A phenylalanine on one strand of the target, flanked by a leucine and a nearby glutamate, is the landmark of this binding site. The target is a type II toxin-antitoxin system RelE family toxin from Roseobacteraceae, possibly one domain of it, and the binder is a nanobody.

Target sequence: MKFEILFRSAAMKQFQALSKTDQRLVAAKIDKLGEDASPAGSKKLKGHDSLWRIRSGSLRVVYLQPDSEGRIFILKIGNRGRIYRNL

Starting nanobody: QVQLVESGGGLVQAGGSLRLSCGASGTTALIQSAGWYRQASGKQRELVASIDFFGTTKYADSVKGRFTISRDNAKNTVYLQMNSLKPEDTAVYYCKAHLIRGDDTYEYWGQGTQVTVSS

The two are predicted to dock like this:
């Protein structure tokens, strides 16, 4: 694993609020970021230098590209219509 | 005050086994990621094993096949099972973990536990 995955408080709450099925699917997608911070299907968010997102079905995971210590912070998890607000 | 508390260290003969435990005191915050590090006398602290929130592990080459890191999220505890111990495994072992406090994530270290492997 190249990168350490850490959740900010909002993302942890959003993750814990998902169904168990969605938690499992989202967890698998997030775990792959530990090997590749820009996996297939990822997108850089327009207007933000380090913010990226990955998808899991209808859900989006917003995260930062790795910092100088090799850490990826997961910022938000939610549906596409609401997740990009307040970025 | 939030602290990581290691237990399970001690003296053991070569070929023996020990199980280290690491828990958080002073908080109910869930451990996100954790690792075991060791420092032998006169050497730099080195990573032994790490585990992320989802249970994905990484090991130093010198301990692969002998040591197993695991976690129990219900007990908020991380373990290091050390089998087939060798004298070169003698070191102070430290737990490191990330915990959410408020809106942020912070890194914590335990005080360390001595593991001594006699030949």
């Amino acid at each position: 694993m190249k990168f350490e995955i850490l959740f900010r408080s909002a993302a942890m709450k959003q993750f814990q609020a998902l169904s168990k099925t969605d938690q499992r699917l989202v967890a698998a997608k997030i775990d792959k970021l530990g090997e590749d911070a820009s996996p297939a299907g990822s997108k850089k968010l327009k207007g933000h230098d380090s913010l990226w997102r990955i998808r899991s079905g209808s859900l989006r995971v917003v995260y930062l590209q790795p910092d100088s210590e090799g850490r990826i912070f997961i910022l938000k998890i939610g549906n596409r219509g609401r997740i990009y607000r307040n970025l | 005050q939030v602290q990581l508390v290691e237990s399970g260290g001690g003296l053991v003969q070569a070929g023996g086994s020990l199980r280290l435990s690491c828990g958080a005191s002073g908080t109910t915050a869930l451990i996100q990621s954790a690792g075991w590090y060791r420092q032998a006398s006169g050497k730099q602290r080195e990573l032994v094993a790490s585990i992320d929130f989802f249970g994905t592990t990484k090991y130093a080459d010198s301990v692969k096949g002998r040591f197993t890191i695991s976690r129990d999220n219900a007990k908020n505890t991380v373990y290091l099972q050390m089998n087939s111990l060798k004298p070169e495994d003698t070191a102070v072992y430290y737990c490191k973990a990330h915990l959410i406090r408020g809106d942020d994530t912070y890194e914590y270290w335990g005080q360390g536990t001595q593991v001594t492997v006699s030949s």

All structures and binding effects here are computed, not measured, and may be mistaken. Numbering runs sequentially along each chain, without an antibody scheme. Each round mutates the baseline, the best nanobody so far.

At the start, binder CDR1 meets the target's E4, L6, F7 and M12. CDR2 lies against the target's helices, and CDR3 follows the target from E4 to M12.

## Round 1

Q: What do T to K at position 56, H to W at 98 and T to N at 105 do?

A: The variant is a poorer predicted binder. Originally, T56 in CDR2 hydrogen-bonds to target D31, while H98 and T105 in CDR3 bond to target E4 and the F7 backbone. No reliable complex emerges, so the responsible mutation is unclear.

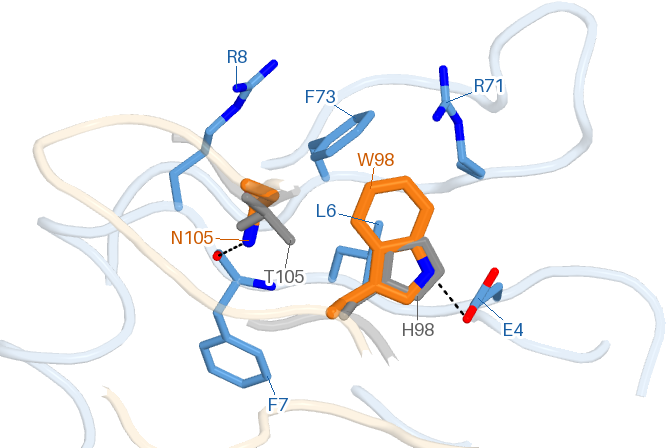
Binder positions 98 (H to W) and 105 (T to N) near target E4, L6, F7 and R71, with old side chains gray, new ones orange and target residues blue. Each close-up shows one of several predicted models, with close polar atoms joined by dashes; the discussion ignores those that don't recur across predictions.

## Round 2

Q: How about Q to F at position 32, F to L at 54 and G to D at 102?

A: This underperforms in silico, and its placement is uncertain. Binder Q32 bonds to the target's F7 backbone, which a phenylalanine side chain cannot do. Leucine offers less surface where F54 covers target F7, A27 and I30, and aspartate may constrain the loop where G102 bonds to target S9.

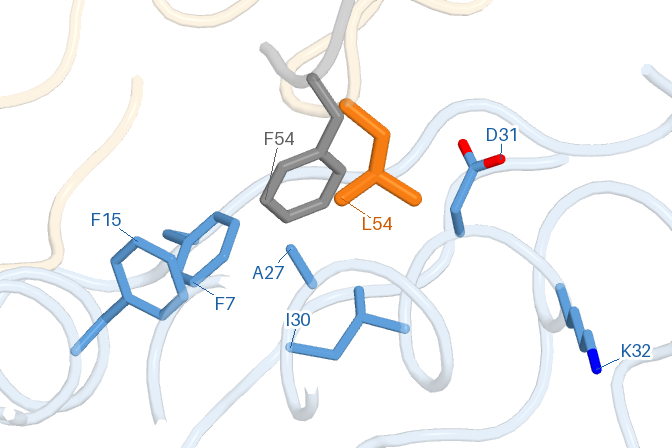
F to L at position 54, laid onto the earlier pose, near target F7, F15, A27 and I30.

## Round 3

Q: What follows from T to I at position 56 and H to K at 98?

A: The pair is inferior by the score. Isoleucine lacks the hydroxyl that binder T56 offers target D31. Lysine could in principle replace H98's bond to target E4, but no trustworthy model shows whether it does.

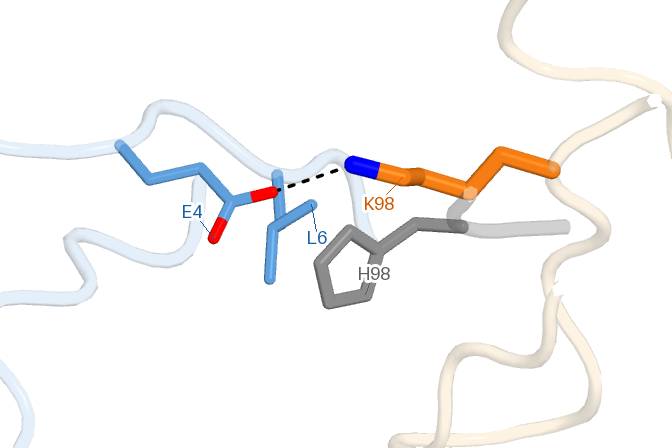
H to K at position 98, near target E4 and L6.

## Round 4

Q: What about K to Y at position 58 with H to W at 98?

A: The score is about unchanged. Binder W98 keeps the bond to target E4 and contact with L6, and reaches R71. In CDR2, Y58 only grazes target M1. Binder K96 gains a salt bridge to E4 while S33 loses its bond there, so gains and losses may cancel.

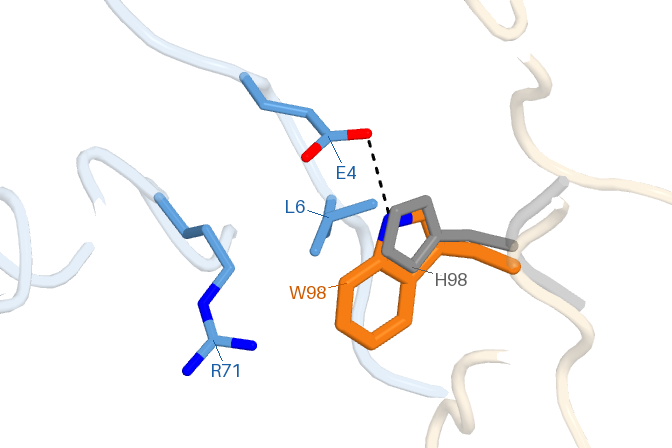
H to W at position 98, near target E4, L6 and R71.

## Round 5

Q: What does I to M at position 31 do?

A: It gives a better predicted binder and becomes the baseline. Neither side chain at this CDR1 position steadily touches the target. Binder S33 now rests against target E4 and K96 forms a salt bridge with it, suggesting an indirect effect through loop shape.

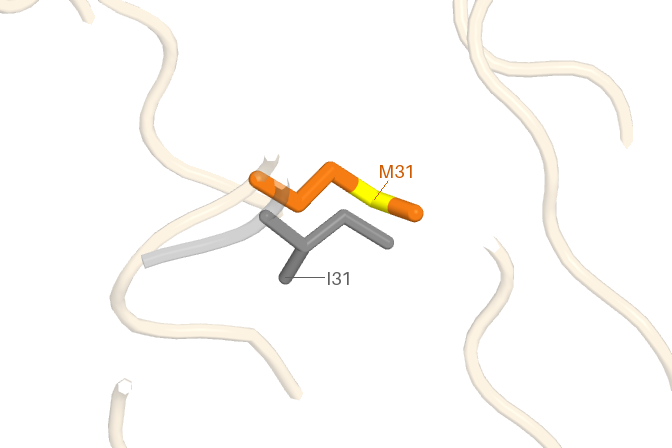
I to M at position 31, with no target residue close enough to draw.

## Round 6

Q: How do Q to E at position 32 and S to P at 33 fare?

A: They are predicted to destabilize the complex greatly, and no dependable arrangement is found. Proline removes the hydroxyl binder S33 offers target E4 and restricts the backbone. Glutamate brings charge where Q32 lies against target L6, F7 and M12.

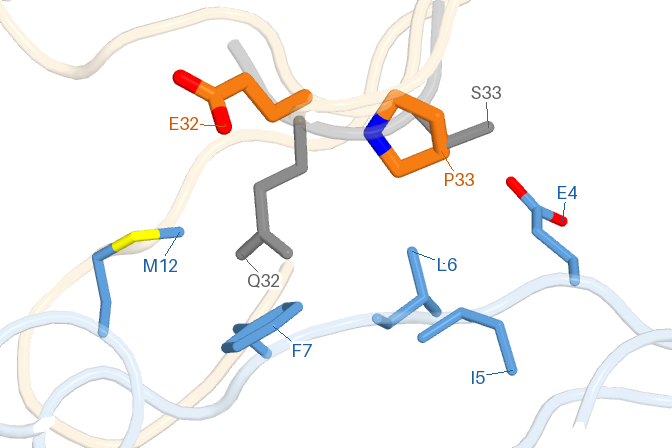
Q to E at position 32 and S to P at 33, near target E4, L6, F7 and M12.

## Round 7

Q: And Q to E at position 32 with D to I at 104?

A: This is a much poorer predicted binder, with no settled position on the target. Besides altering the contact with target F7, it removes the CDR3 aspartate that pairs with target R8.

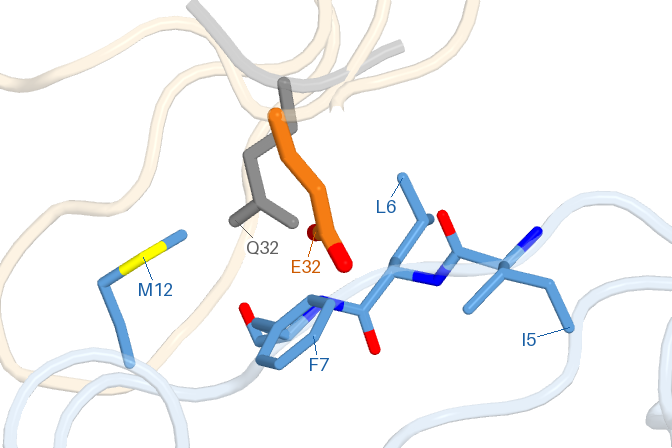
Q to E at position 32, laid onto the earlier pose, near target L6, F7 and M12.

## Round 8

Q: What comes of F to Y at position 53 and D to I at 104?

A: The variant underperforms in silico. Binder F53 lies on target M12 and F15, a nonpolar surface, and tyrosine adds a hydroxyl. The salt bridge to target R8 is again impossible. The model is too uncertain to separate these effects.

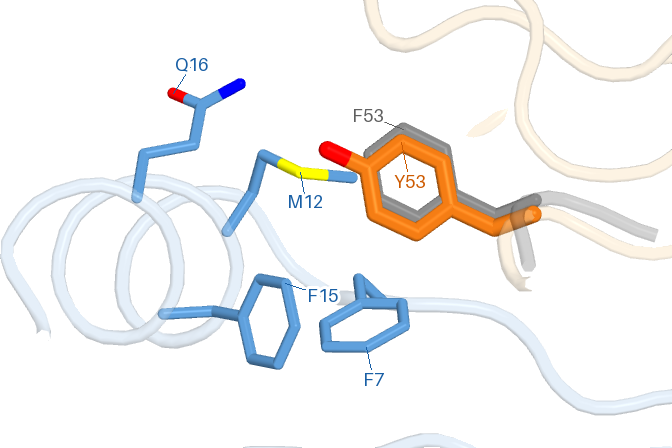
F to Y at position 53, near target F7, M12, F15 and Q16.

## Round 9

Q: What does Q to E at position 32 do alone?

A: It is far inferior by the score and yields no credible complex, so it could account for rounds 6 and 7. This baseline may tolerate extra negative charge poorly, since the site includes target E4 and D31, and binder D52 already sits near the latter.

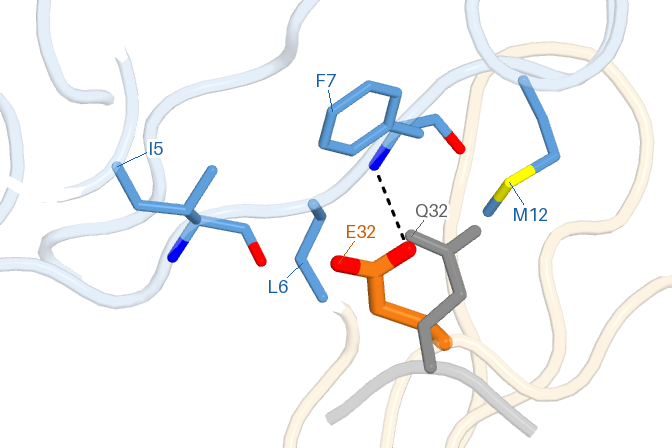
Q to E at position 32, near target I5, L6, F7 and M12.

## Round 10

Q: What happens with D to T at position 52 and K to Y at 58?

A: The pair is predicted to stabilize the complex greatly and becomes the baseline. Binder D52 faced a like charge in target D31, whereas T52 nestles against it and hydrogen-bonds. Y58 lies on target M1, where lysine had no steady contact. Relieving repulsion plausibly helps, though neither mutation is tested alone. Binder Q32 loses contact with target L6 and M12.

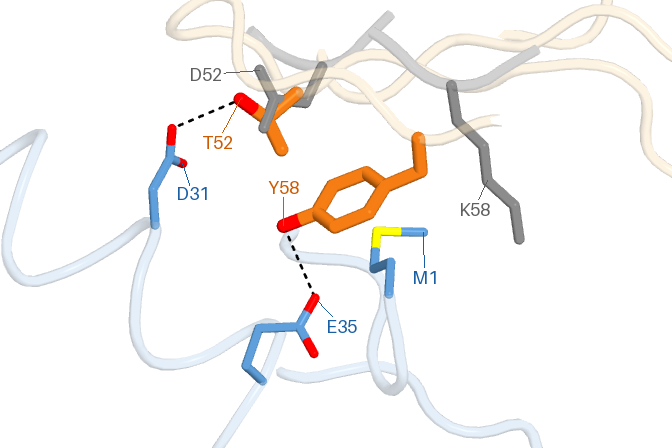
D to T at position 52 and K to Y at 58, near target M1, D31 and E35.

## Round 11

Q: How about F to D at position 54 and G to A at 102?

A: This underperforms badly in silico, and its docking is unresolved. Binder F54 covers target F7, F15, A27, I30 and D31. Aspartate would probably bury a charge in that mostly nonpolar patch, beside another acid. G102 only brushes target S9, though alanine could alter the loop.

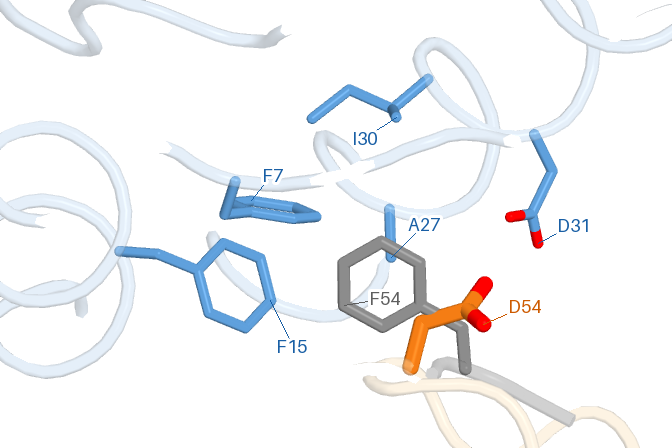
F to D at position 54, near target F7, F15, A27, I30 and D31.

## Round 12

Q: What about Y to F at position 58, K to Q at 96 and D to A at 104?

A: The result is a far poorer predicted binder. Binder F58 still lies on target M1, but Q96 scarcely reaches target E4 and A104 has no steady partner. Losing the salt bridges to target E4 and R8 is the likeliest explanation.

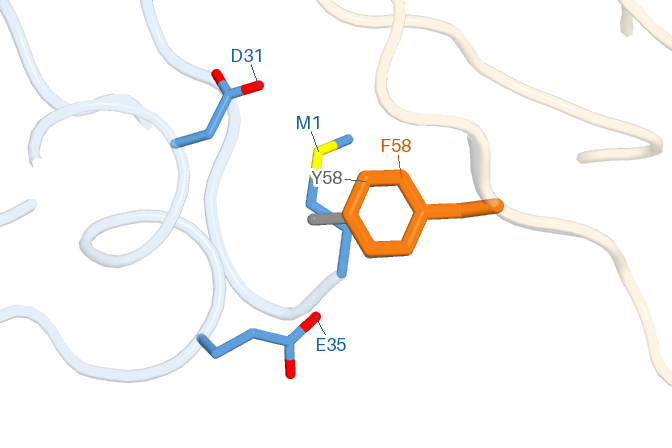
Y to F at position 58, near target M1, D31 and E35.

## Round 13

Q: What do T to N at position 56 and I to Y at 100 bring?

A: They are markedly inferior by the score. Binder Y100 extends isoleucine's contact with target S9 and M12 to F7 and R8, but N56 loses the hydrogen bond to target D31. That loss may outweigh the added contact, or the ring may fit awkwardly.

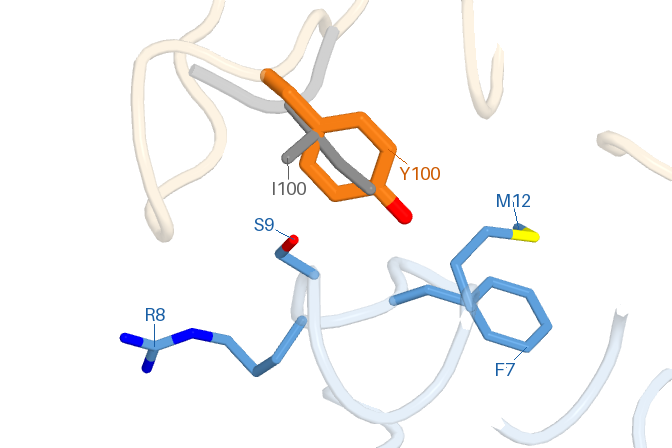
I to Y at position 100, near target F7, R8, S9 and M12.

## Round 14

Q: How do S to N at position 33 and Y to W at 58 compare?

A: They are predicted to destabilize the complex. Binder N33 bonds to the target's I5 backbone instead of E4, W58 loses target M1, and T52 no longer rests against target D31. The larger side chains seem to fit less well.

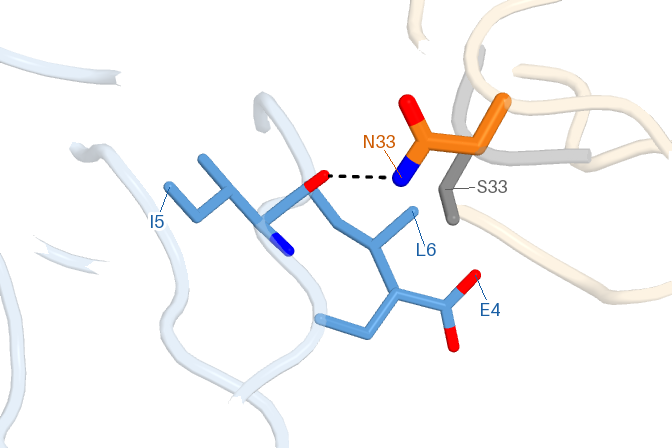
S to N at position 33, near target E4, I5 and L6.

## Round 15

Q: What follows from T to Y at position 52, F to L at 54 and I to E at 100?

A: The variant is a much poorer predicted binder, without a convincing placement. Tyrosine may crowd target D31, leucine shrinks the side chain facing target F7 and F15, and glutamate puts charge beside target M12. Any of these could contribute.

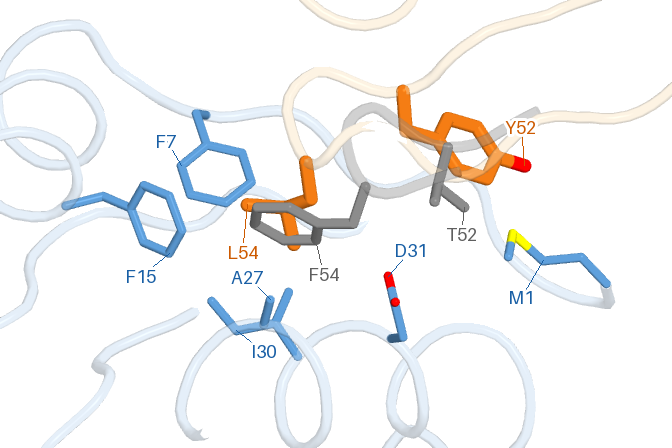
T to Y at position 52 and F to L at 54, near target F7, F15, I30 and D31.

## Round 16

Q: What about H to W at position 98, I to L at 100 and T to N at 105?

A: The set outperforms the baseline in silico and replaces it. Binder W98 keeps target E4 and L6 and adds R71, while L100 adds target R8 to S9 and M12. N105 keeps the bond to the target's F7 backbone and touches L6, and binder D103 gains a bond to target S9. CDR3 appears to fit more fully, but the credit cannot be divided.

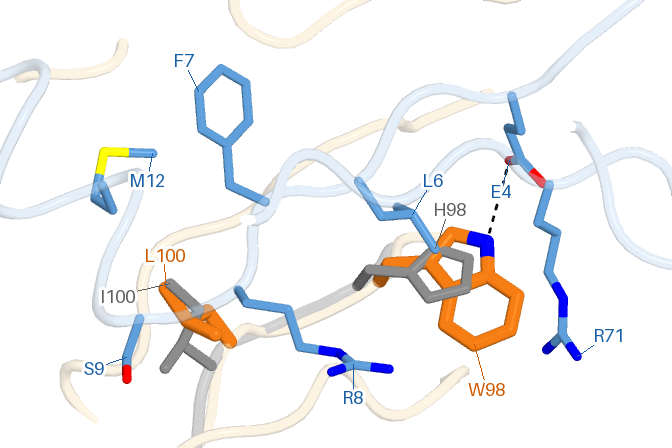
H to W at position 98 and I to L at 100, near target E4, L6, R8, M12 and R71.

## Round 17

Q: What do L to K at position 30 and F to Y at 53 do?

A: Predicted binding is about the same. Binder Y53 touches target M12 as phenylalanine did, while K30 in CDR1 and L100 lose contact with it. The contacts do not explain why those losses cost so little.

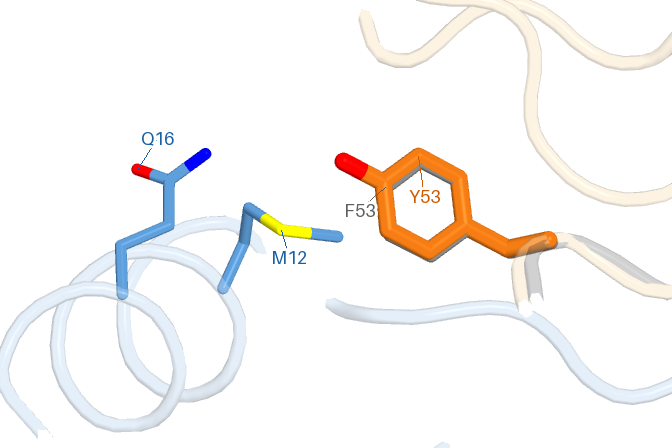
F to Y at position 53, near target M12 and Q16.

## Round 18

Q: How does Q to E at position 32 fare with K to R at 96?

A: The pair is superior by the score and is carried forward. Binder E32 keeps the bond to the target's F7 backbone and touches L6, R96 maintains the salt bridge to target E4, and N105 reaches target F73. The contrast with round 9 may reflect the arginine, the removal of binder D52's charge or other intervening mutations.

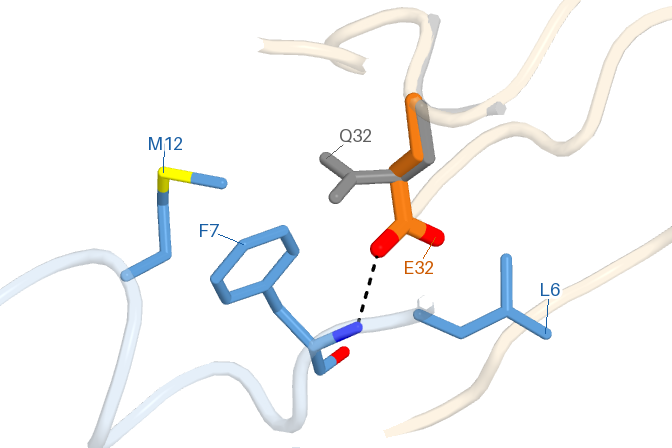
Q to E at position 32, near target L6, F7 and M12.

## Round 19

Q: What comes of T to V at position 56, Y to K at 58 and W to T at 98?

A: They are predicted to destabilize the complex severely. Binder V56 touches target D31 but cannot hydrogen-bond to it. K58 loses tyrosine's bond to target E35 and most contact with M1. T98 keeps target E4 and L6 but misses R71. These losses probably add up.

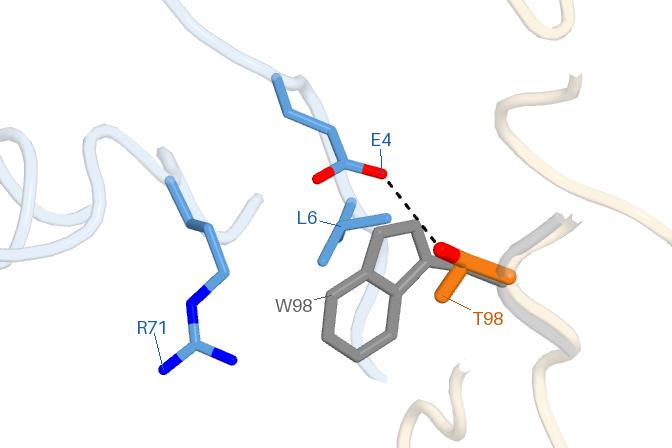
W to T at position 98, near target E4, L6 and R71.

## What the target favors

The best design is the round 18 baseline, a far better predicted binder than the start, with a confidently modelled interface. It carries the mutations from rounds 5, 10, 16 and 18.

Final nanobody: QVQLVESGGGLVQAGGSLRLSCGASGTTALMESAGWYRQASGKQRELVASITFFGTTYYADSVKGRFTISRDNAKNTVYLQMNSLKPEDTAVYYCRAWLLRGDDNYEYWGQGTQVTVSS

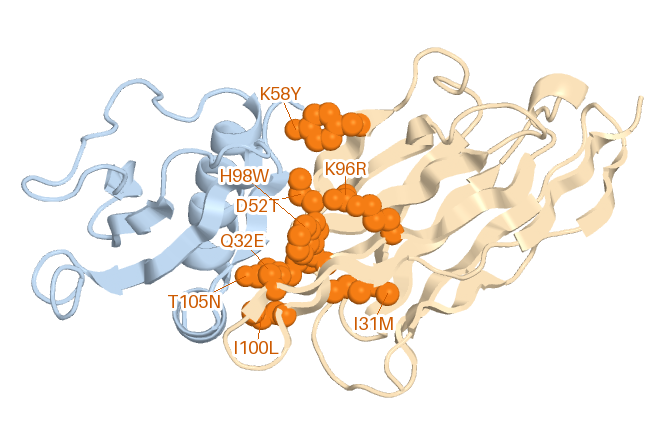
The whole final complex, with the target pale blue, the binder pale orange and side chains that differ from the start as orange spheres.

The predictions favor phenylalanine at binder position 54, on the nonpolar patch around target F7, F15, A27 and I30, with an aromatic neighbor at 53 on target M12. Beside target D31, they favor small hydroxyl-bearing threonines at binder 52 and 56, with tyrosine at 58 reaching target M1 and E35.

Target E4 is best met by binder serine 33, a positive charge at 96 and tryptophan 98. Polar side chains at binder 32 and 105 bond to the target's F7 backbone, while leucine 100 covers target R8, S9 and M12.

The predictions argue against acids facing target D31 or the nonpolar patch, against bulkier residues at binder 33 and 52, and against giving up the hydroxyl at 56 or the charges at 96 and 104. Most of this evidence comes from combined mutations, and glutamate 32 shows how much an outcome can depend on the rest of the binder.